Mutating a nanobody against a Cytophagales FeS-binding protein

The target was an FeS-binding protein from Cytophagales, possibly a single domain of it: MENKNLRIRINLDRSFHADDLKLRYTLVDTIEDRGIGEVWEEGMGDGYLELNVELDYSEEKVQEINSILASLGLKESTELFLEELE

The starting nanobody, numbered sequentially along its chain like the target, was: QVQLVETGGGLVQAGGSLRLSCAASGNIFSFYRLGWYRQAPGKQRELVAAIYGGDITTYADSVQGRFTISRDNAKNAVYLQMNSLTPEDTAVYFCNAKDPYFGRSSRAEQYWGQGTQVTVSS

Predicted complex (target, then binder):
């Protein structure tokens, strides 16, 4: 069992706009629809959006998340952090 | 207040094709998650396909490459093209729309159609 947290940070390189939430909705729904993991926290700051995903880690799941990000044009602006659950 | 009505179900021979349509009353905004689910006798309802804002789609492994979900925002409709059908695709197919959610997603409101029967004979 490889139960971990994947923190996904999307750097927008600009001020937050209300339409940016649609991007996060798409990520949340896709991650959960495909059974990659469960999103338990969503955040934002100045110039970024963030998701925290509890998942049973595998390289395949991370590759699938990268594919989703690429489809959204976000791969180059997104950082992934694999973390132990607290 | 969104009501969904599925059409296009029926009886088809294995190897055949069907196109399901789902018309909505009320606005289905371009950022809604729209989907098709199916339920075979004695089984749990399962996601078949989903389409999100933009071009992103998700398909169940069992239908990948055979089924195509699409949406027409001007007609307030969603479609499921089903090709290369097999008897294992026999089920009641349900149209689903999920209202966008803000923050935590589990309480987003969902709308369901009444379902349309698809029967694939061998």
């Amino acid at each position: 069992m490889e139960n971990k947290n994947l923190r996904i940070r999307i750097n927008l390189d600009r001020s937050f706009h209300a339409d940016d939430l649609k991007l996060r909705y798409t990520l949340v729904d896709t991650i959960e629809d495909r059974g990659i993991g469960e999103v338990w926290e969503e955040g934002m700051g100045d110039g970024y959006l963030e998701l925290n995903v509890e998942l049973d880690y595998s390289e395949e799941k991370v590759q699938e998340i990268n594919s989703i990000l690429a489809s959204l044009g976000l791969k180059e602006s997104t950082e992934l952090f694999l973390e132990e659950l607290e | 207040q969104v009501q969904l009505v599925e059409t296009g179900g029926g009886l088809v021979q294995a190897g055949g094709s069907l196109r399901l349509s789902c018309a909505a009353s009320g606005n289905i905004f371009s950022f809604y998650r729209l989907g098709w689910y199916r339920q075979a006798p004695g089984k749990q309802r399962e996601l078949v396909a989903a389409i999100y804002g933009g071009d992103i789609t998700t398909y169940a492994d069992s239908v990948q490459g055979r089924f195509t979900i699409s949406r027409d925002n001007a007609k307030n409709a969603v479609y499921l093209q089903m090709n290369s059908l097999t008897p294992e695709d026999t089920a009641v197919y349900f149209c689903n729309a999920k209202d966008p959610y803000f923050g935590r997603s589990s309480r987003a409101e969902q709308y369901w159609g009444q379902g349309t029967q698809v029967t694939v004979s061998s």

No binder here was made or tested; all structures and effects on binding are predictions.

The first trial made R33I in the binder's CDR1, where the arginine had rested against target D29 and D33 and formed a salt bridge with D33. The mutation was predicted to render the binder much less potent than the reference, meaning the best design so far, here the starting one. The variant could not be placed confidently on the target. Isoleucine is short, branched and uncharged, so it probably left the aspartates without a partner.

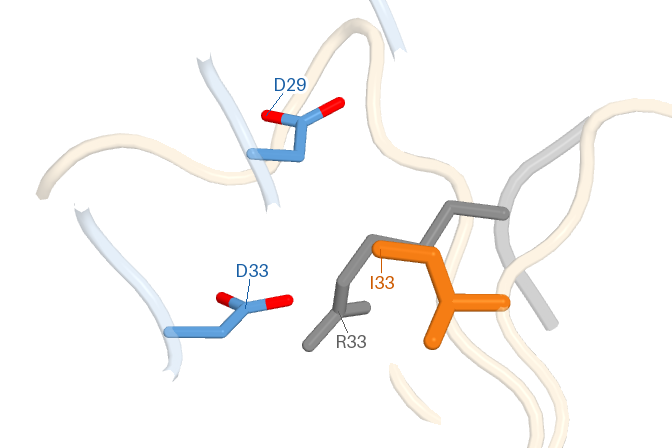
R33I beside target D29 and D33, with the old side chain in gray, the new one in orange and target residues in blue. The close-ups each come from a single predicted structure, whose polar contacts are dashed; only those that persist from model to model count as bonds in the text.

The second trial made Y52I+R104V. In CDR2, Y52 had lain across target T26, D29, T30 and D33 and hydrogen-bonded to D33; in CDR3, R104 had touched target W40 and hydrogen-bonded to its backbone. Grafting the pair onto the reference greatly loosened its modelled grip. No reliable pose emerged. Neither new side chain can form hydrogen bonds, a plausible cause, but the loss could not be divided between them.

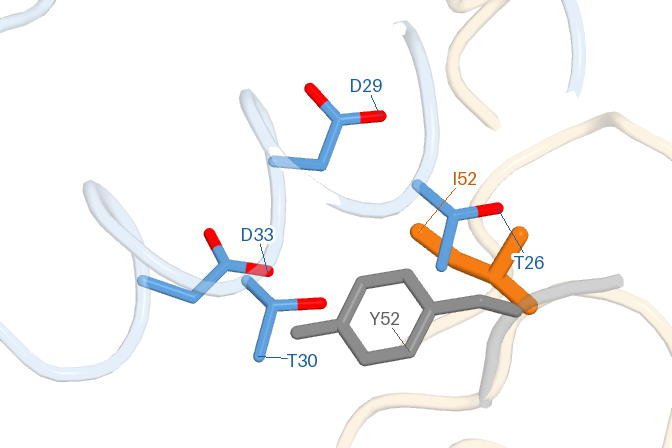
Y52I laid onto the earlier design's pose, with target T26, D29, T30 and D33.

The third trial made R33M, replacing the arginine that met target D29 and D33. The prediction flagged a possible large loss of affinity, and the binding position was uncertain. Methionine keeps much of arginine's length and flexibility, which suggested that reach was not enough without the charged, hydrogen-bonding tip.

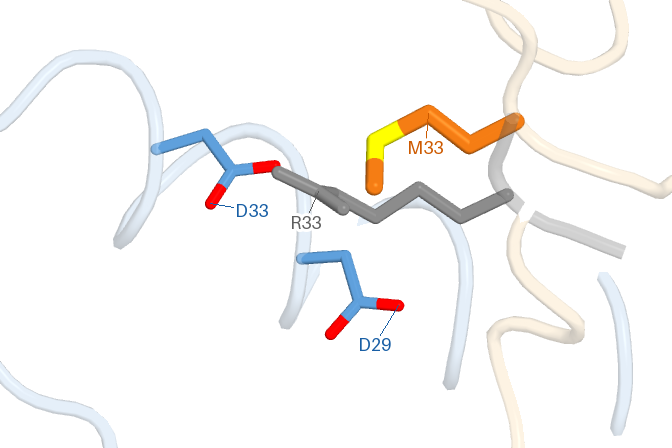
R33M with target D29 and D33.

The fourth trial made S105G in CDR3, where the serine had leaned on target V28. In the model, the variant behaved as a binder about equivalent to the reference and was not kept. The glycine only grazed target D29 and E32. Binder R104 picked up contact with V28 and a salt bridge to target E42, while binder F102 lost target L21, so the loop seemed to have traded contacts evenly.

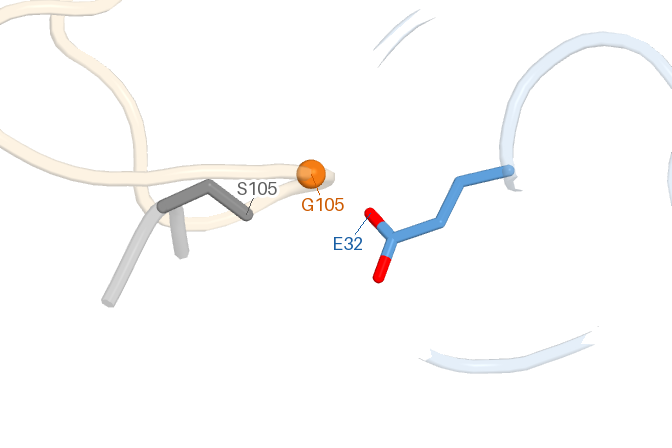
S105G near target E32, with the old binder laid onto the new pose.

The fifth trial made R33N, again removing the salt bridge to target D33 and the contact with D29. This was predicted to be detrimental to binding relative to the reference, and it gave no trustworthy pose. Asparagine can donate hydrogen bonds but is short and neutral, so polarity alone apparently could not replace arginine.

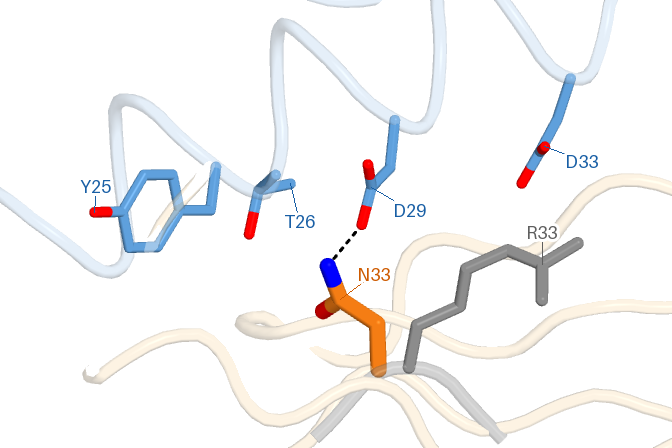
R33N with target Y25, T26, D29 and D33.

The sixth trial made I56F in CDR2, where the isoleucine had sat against target S71 and L72. The computed result left the binder neither appreciably more nor less potent, and the reference stood. Phenylalanine kept that contact and also reached target T26 and T30. The site seemed to have room for a larger hydrophobic group without rewarding it.

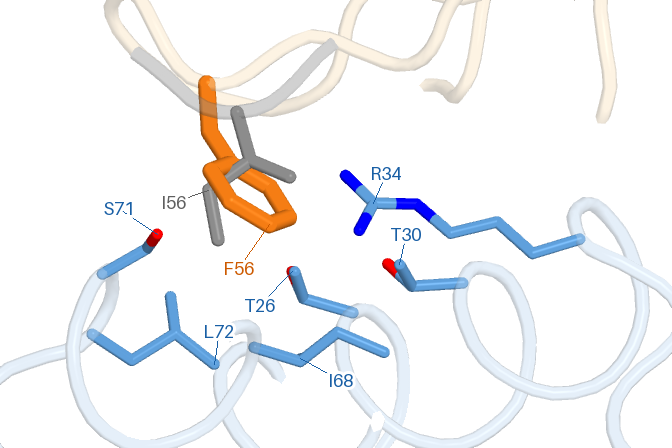
I56F with target T26, T30, R34, I68, S71 and L72.

The seventh trial made T57Q in CDR2, at a residue whose backbone had hydrogen-bonded to target R34. Grafting it onto the reference loosened the predicted grip, and the pose became uncertain. Glutamine has the same backbone groups, so the contacts did not explain the loss. The branched threonine may have helped hold the local backbone in shape.

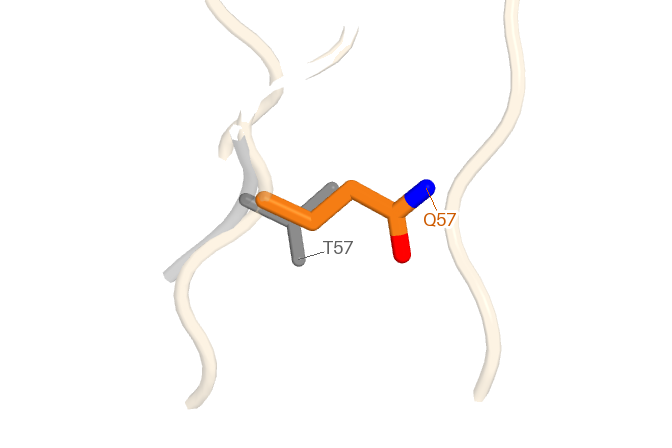
T57Q laid onto the earlier design's pose, with no target residue close enough to draw.

The eighth trial made F31I+T58S. F31 in CDR1 had touched target K22, and T58 in CDR2 had both packed against and hydrogen-bonded to target R34. The pair was flagged as probably making no difference to predicted affinity and was not carried forward. I31 found no lasting partner, S58 kept the hydrogen bond, and binder I56 gained contact with target T26. Serine's hydroxyl may have preserved what mattered at position 58, although offsetting effects could not be excluded.

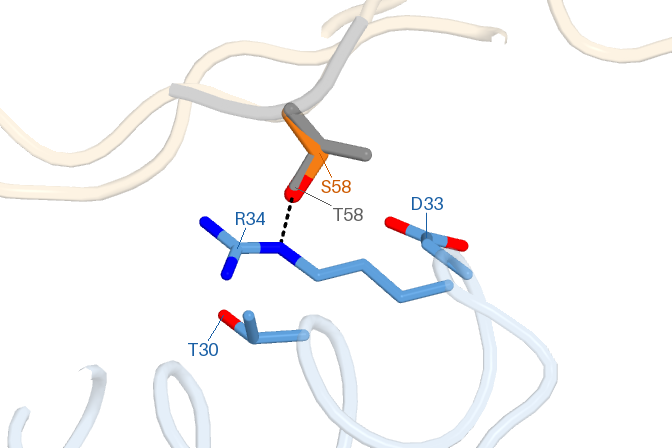
T58S with target T30, D33 and R34.

The ninth trial made A50N in CDR2, where the alanine had only brushed target D33. The variant was modelled as a severely compromised binder, with no dependable placement on the target. So light a contact hardly explained this. One possibility was that the larger side chain crowded the space where binder R33 and Y52 met D33.

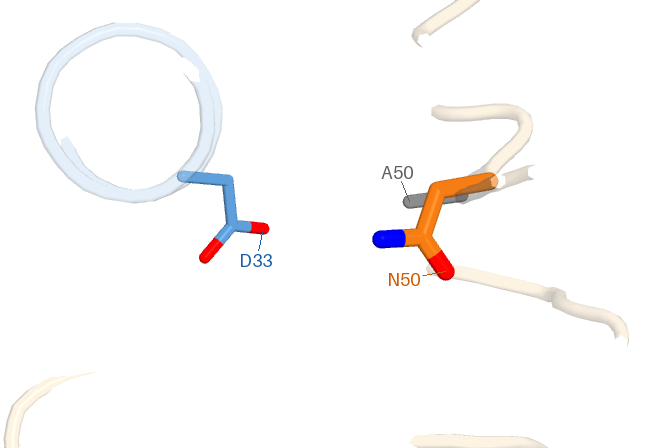
A50N beside target D33.

The tenth trial made R33K+Y101R. R33 had engaged target D29 and D33, while Y101 in CDR3 had made no consistent contact. The combination was predicted to harm binding relative to the reference, and no confident complex resulted. Lysine retains the charge but lacks arginine's broad, flat hydrogen-bonding group, which may matter here. Y101R could also have been responsible.

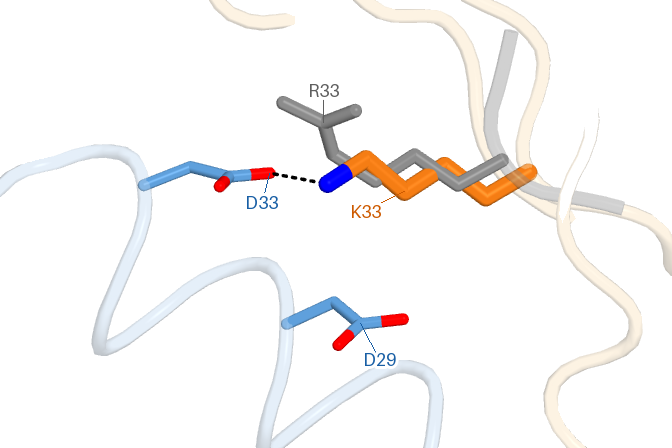
R33K with target D29 and D33.

The eleventh trial made F29S in CDR1, where the phenylalanine had no persistent contact with the target. The mutation was predicted to render the binder far more potent, and this variant became the reference. The pose shifted, and the backbone of S29 hydrogen-bonded to target K22. Binder Y32 now packed against target K22 and Y25 and hydrogen-bonded to target D29. Binder F31 left K22, and binder R33 and Y52 stopped packing against D33, though the salt bridge survived. Since the new bond at position 29 came from the backbone, the benefit probably lay in removing a bulky ring and letting CDR1 settle differently against the target helix.

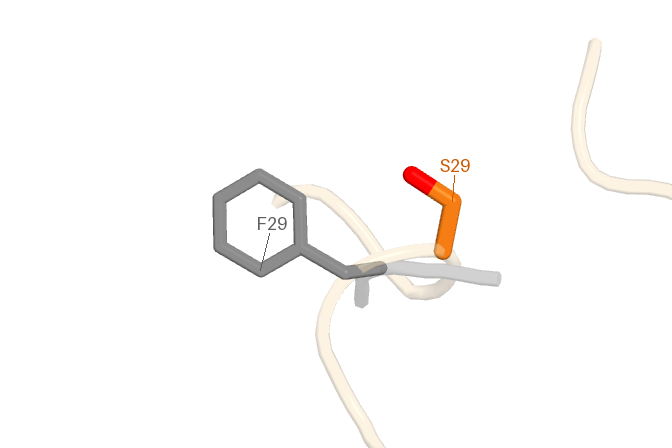
F29S with the old binder laid onto the new pose and no target residue close enough to draw.

The twelfth trial made Y32E+R33Y in CDR1. Y32 had covered target K22, Y25, T26 and D29 and hydrogen-bonded to D29, while R33 had touched D29 and paired with target D33. Grafting both onto the reference sharply loosened its computed grip and left the pose unresolved. The pair removed a positive charge and added a negative one beside the target's aspartates, so repulsion was a likely contributor, though neither mutation was tried alone.

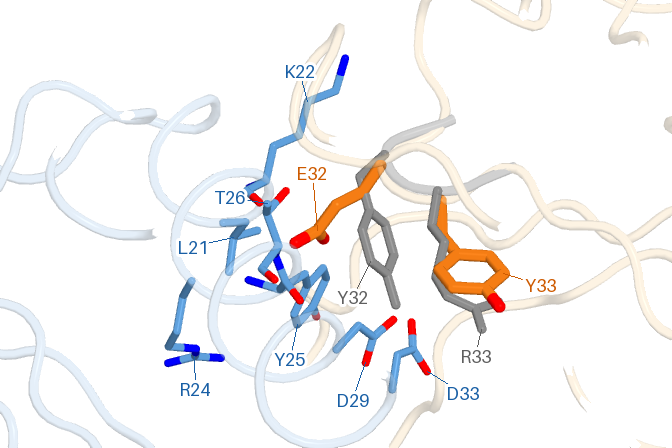
Y32E+R33Y laid onto the earlier design's pose, with target L21, K22, R24, Y25, T26, D29 and D33.

The thirteenth trial made P100V in CDR3, where the proline had rested on target K22 and Y25. The prediction flagged a possible affinity gain, and the variant became the reference. Valine kept that packing and extended it to target L21. New backbone hydrogen bonds also ran from binder Y101 to target Y25 and from binder G103 to target R24. Valine probably suited this nonpolar surface, and losing proline's rigid ring may have let the loop bring its backbone closer.

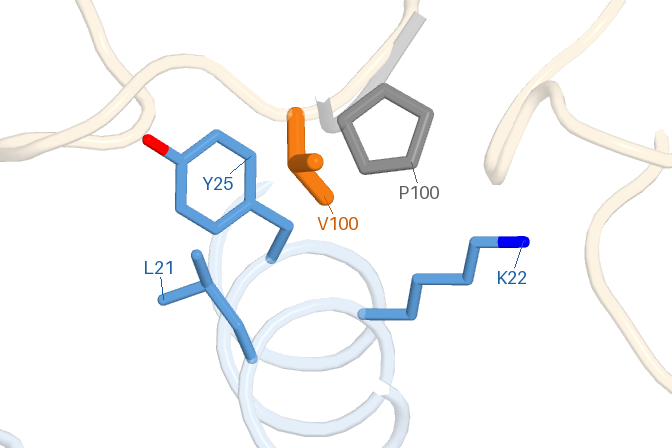
P100V with target L21, K22 and Y25.

The fourteenth trial made T58N in CDR2, where the threonine had packed against target D33 and R34 and hydrogen-bonded to R34. The variant behaved in the model as a compromised binder and was dropped. Asparagine still touched D33 but lost R34 altogether. Given that serine had kept the hydrogen bond in an earlier design, a short hydroxyl side chain seemed better placed for this arginine than an amide.

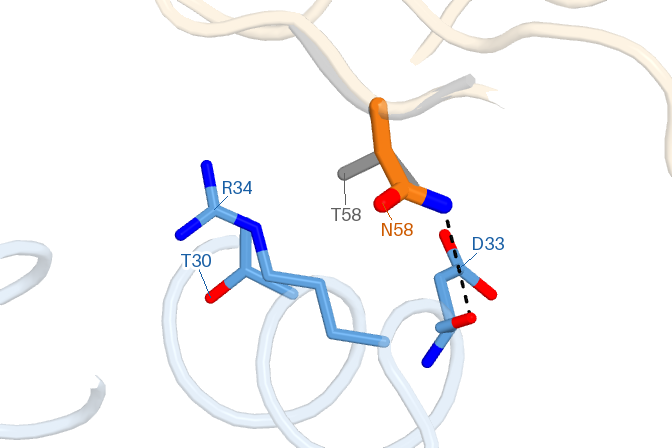
T58N with target T30, D33 and R34.

The fifteenth trial made G53I+F102G. G53 in CDR2 had no stable target contact, and F102 in CDR3 had only skimmed target Y25. The pair was predicted to benefit binding and became the reference. I53 nestled against target K22, L23, T26 and L72, and the backbone of G102 hydrogen-bonded to Y25. Isoleucine plausibly filled a vacant hydrophobic patch while glycine gave CDR3 freedom to approach, but their separate shares were unknown.

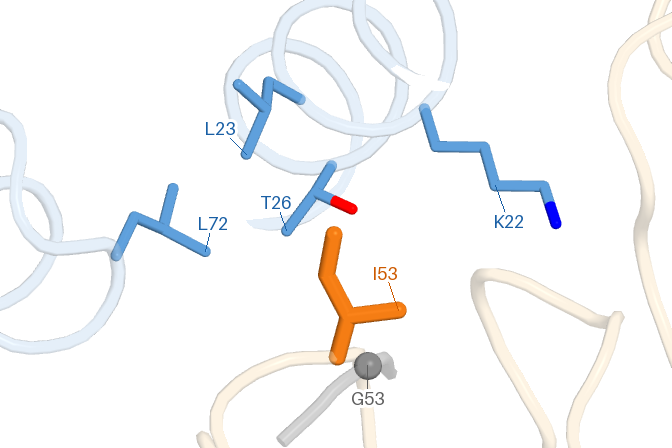
G53I with target K22, L23, T26 and L72.

The sixteenth trial made I53N, replacing the side chain that lay against target K22, L23, T26 and L72. This was predicted to render the binder less potent, so isoleucine stayed. Asparagine made only glancing contact with K22, T26 and L72 and lost L23. Because G102 was unchanged and the two side chains are similar in size, the result suggested that hydrophobic packing at position 53 mattered in its own right.

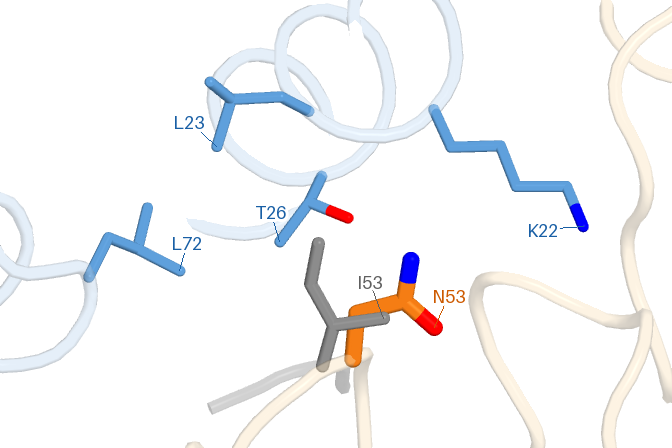
I53N with target K22, L23, T26 and L72.

The best design overall carried F29S+G53I+P100V+F102G. It had a confidently modelled interface and was predicted to bind far better than the start. Its sequence was: QVQLVETGGGLVQAGGSLRLSCAASGNISSFYRLGWYRQAPGKQRELVAAIYIGDITTYADSVQGRFTISRDNAKNAVYLQMNSLTPEDTAVYFCNAKDVYGGRSSRAEQYWGQGTQVTVSS

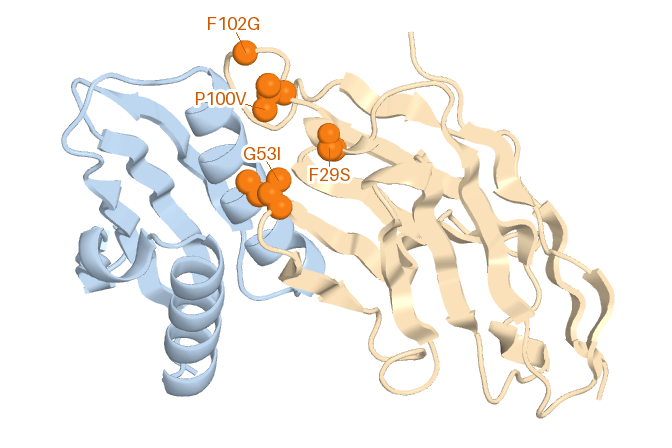
The whole final complex, with the target in pale blue, the binder in pale orange and side chains that differ from the start as orange spheres.

The predictions favored a binder that met the acidic part of the target helix, D29 and D33, with charge and hydrogen-bond donors. In the final model, binder R33 formed salt bridges with both aspartates and K98 with D29, while Y32 hydrogen-bonded to D29 and Y52 to D33. Every variant lacking R33 fared worse. At target R34, the predictions favored a small hydroxyl side chain at binder position 58, with threonine retained at 57.

Elsewhere they favored hydrophobic side chains: isoleucine at binder position 53 against target L23 and L72, isoleucine or phenylalanine at 56 against S71 and L72, and valine at 100 against L21, K22 and Y25. Serine in place of phenylalanine at 29 gave the largest predicted gain, apparently by letting CDR1 resettle. In the favored CDR3, the backbones of G102 and G103 bonded to target Y25 and R24, while R104 and S105 reached the strand bearing W40 and E42. The predictions argued against uncharged replacements for R33 and against amide side chains at 50, 53, 57 or 58. Less certainly, because the evidence came from paired mutations, they also discouraged an acid at 32 and aliphatic replacements for Y52 and R104.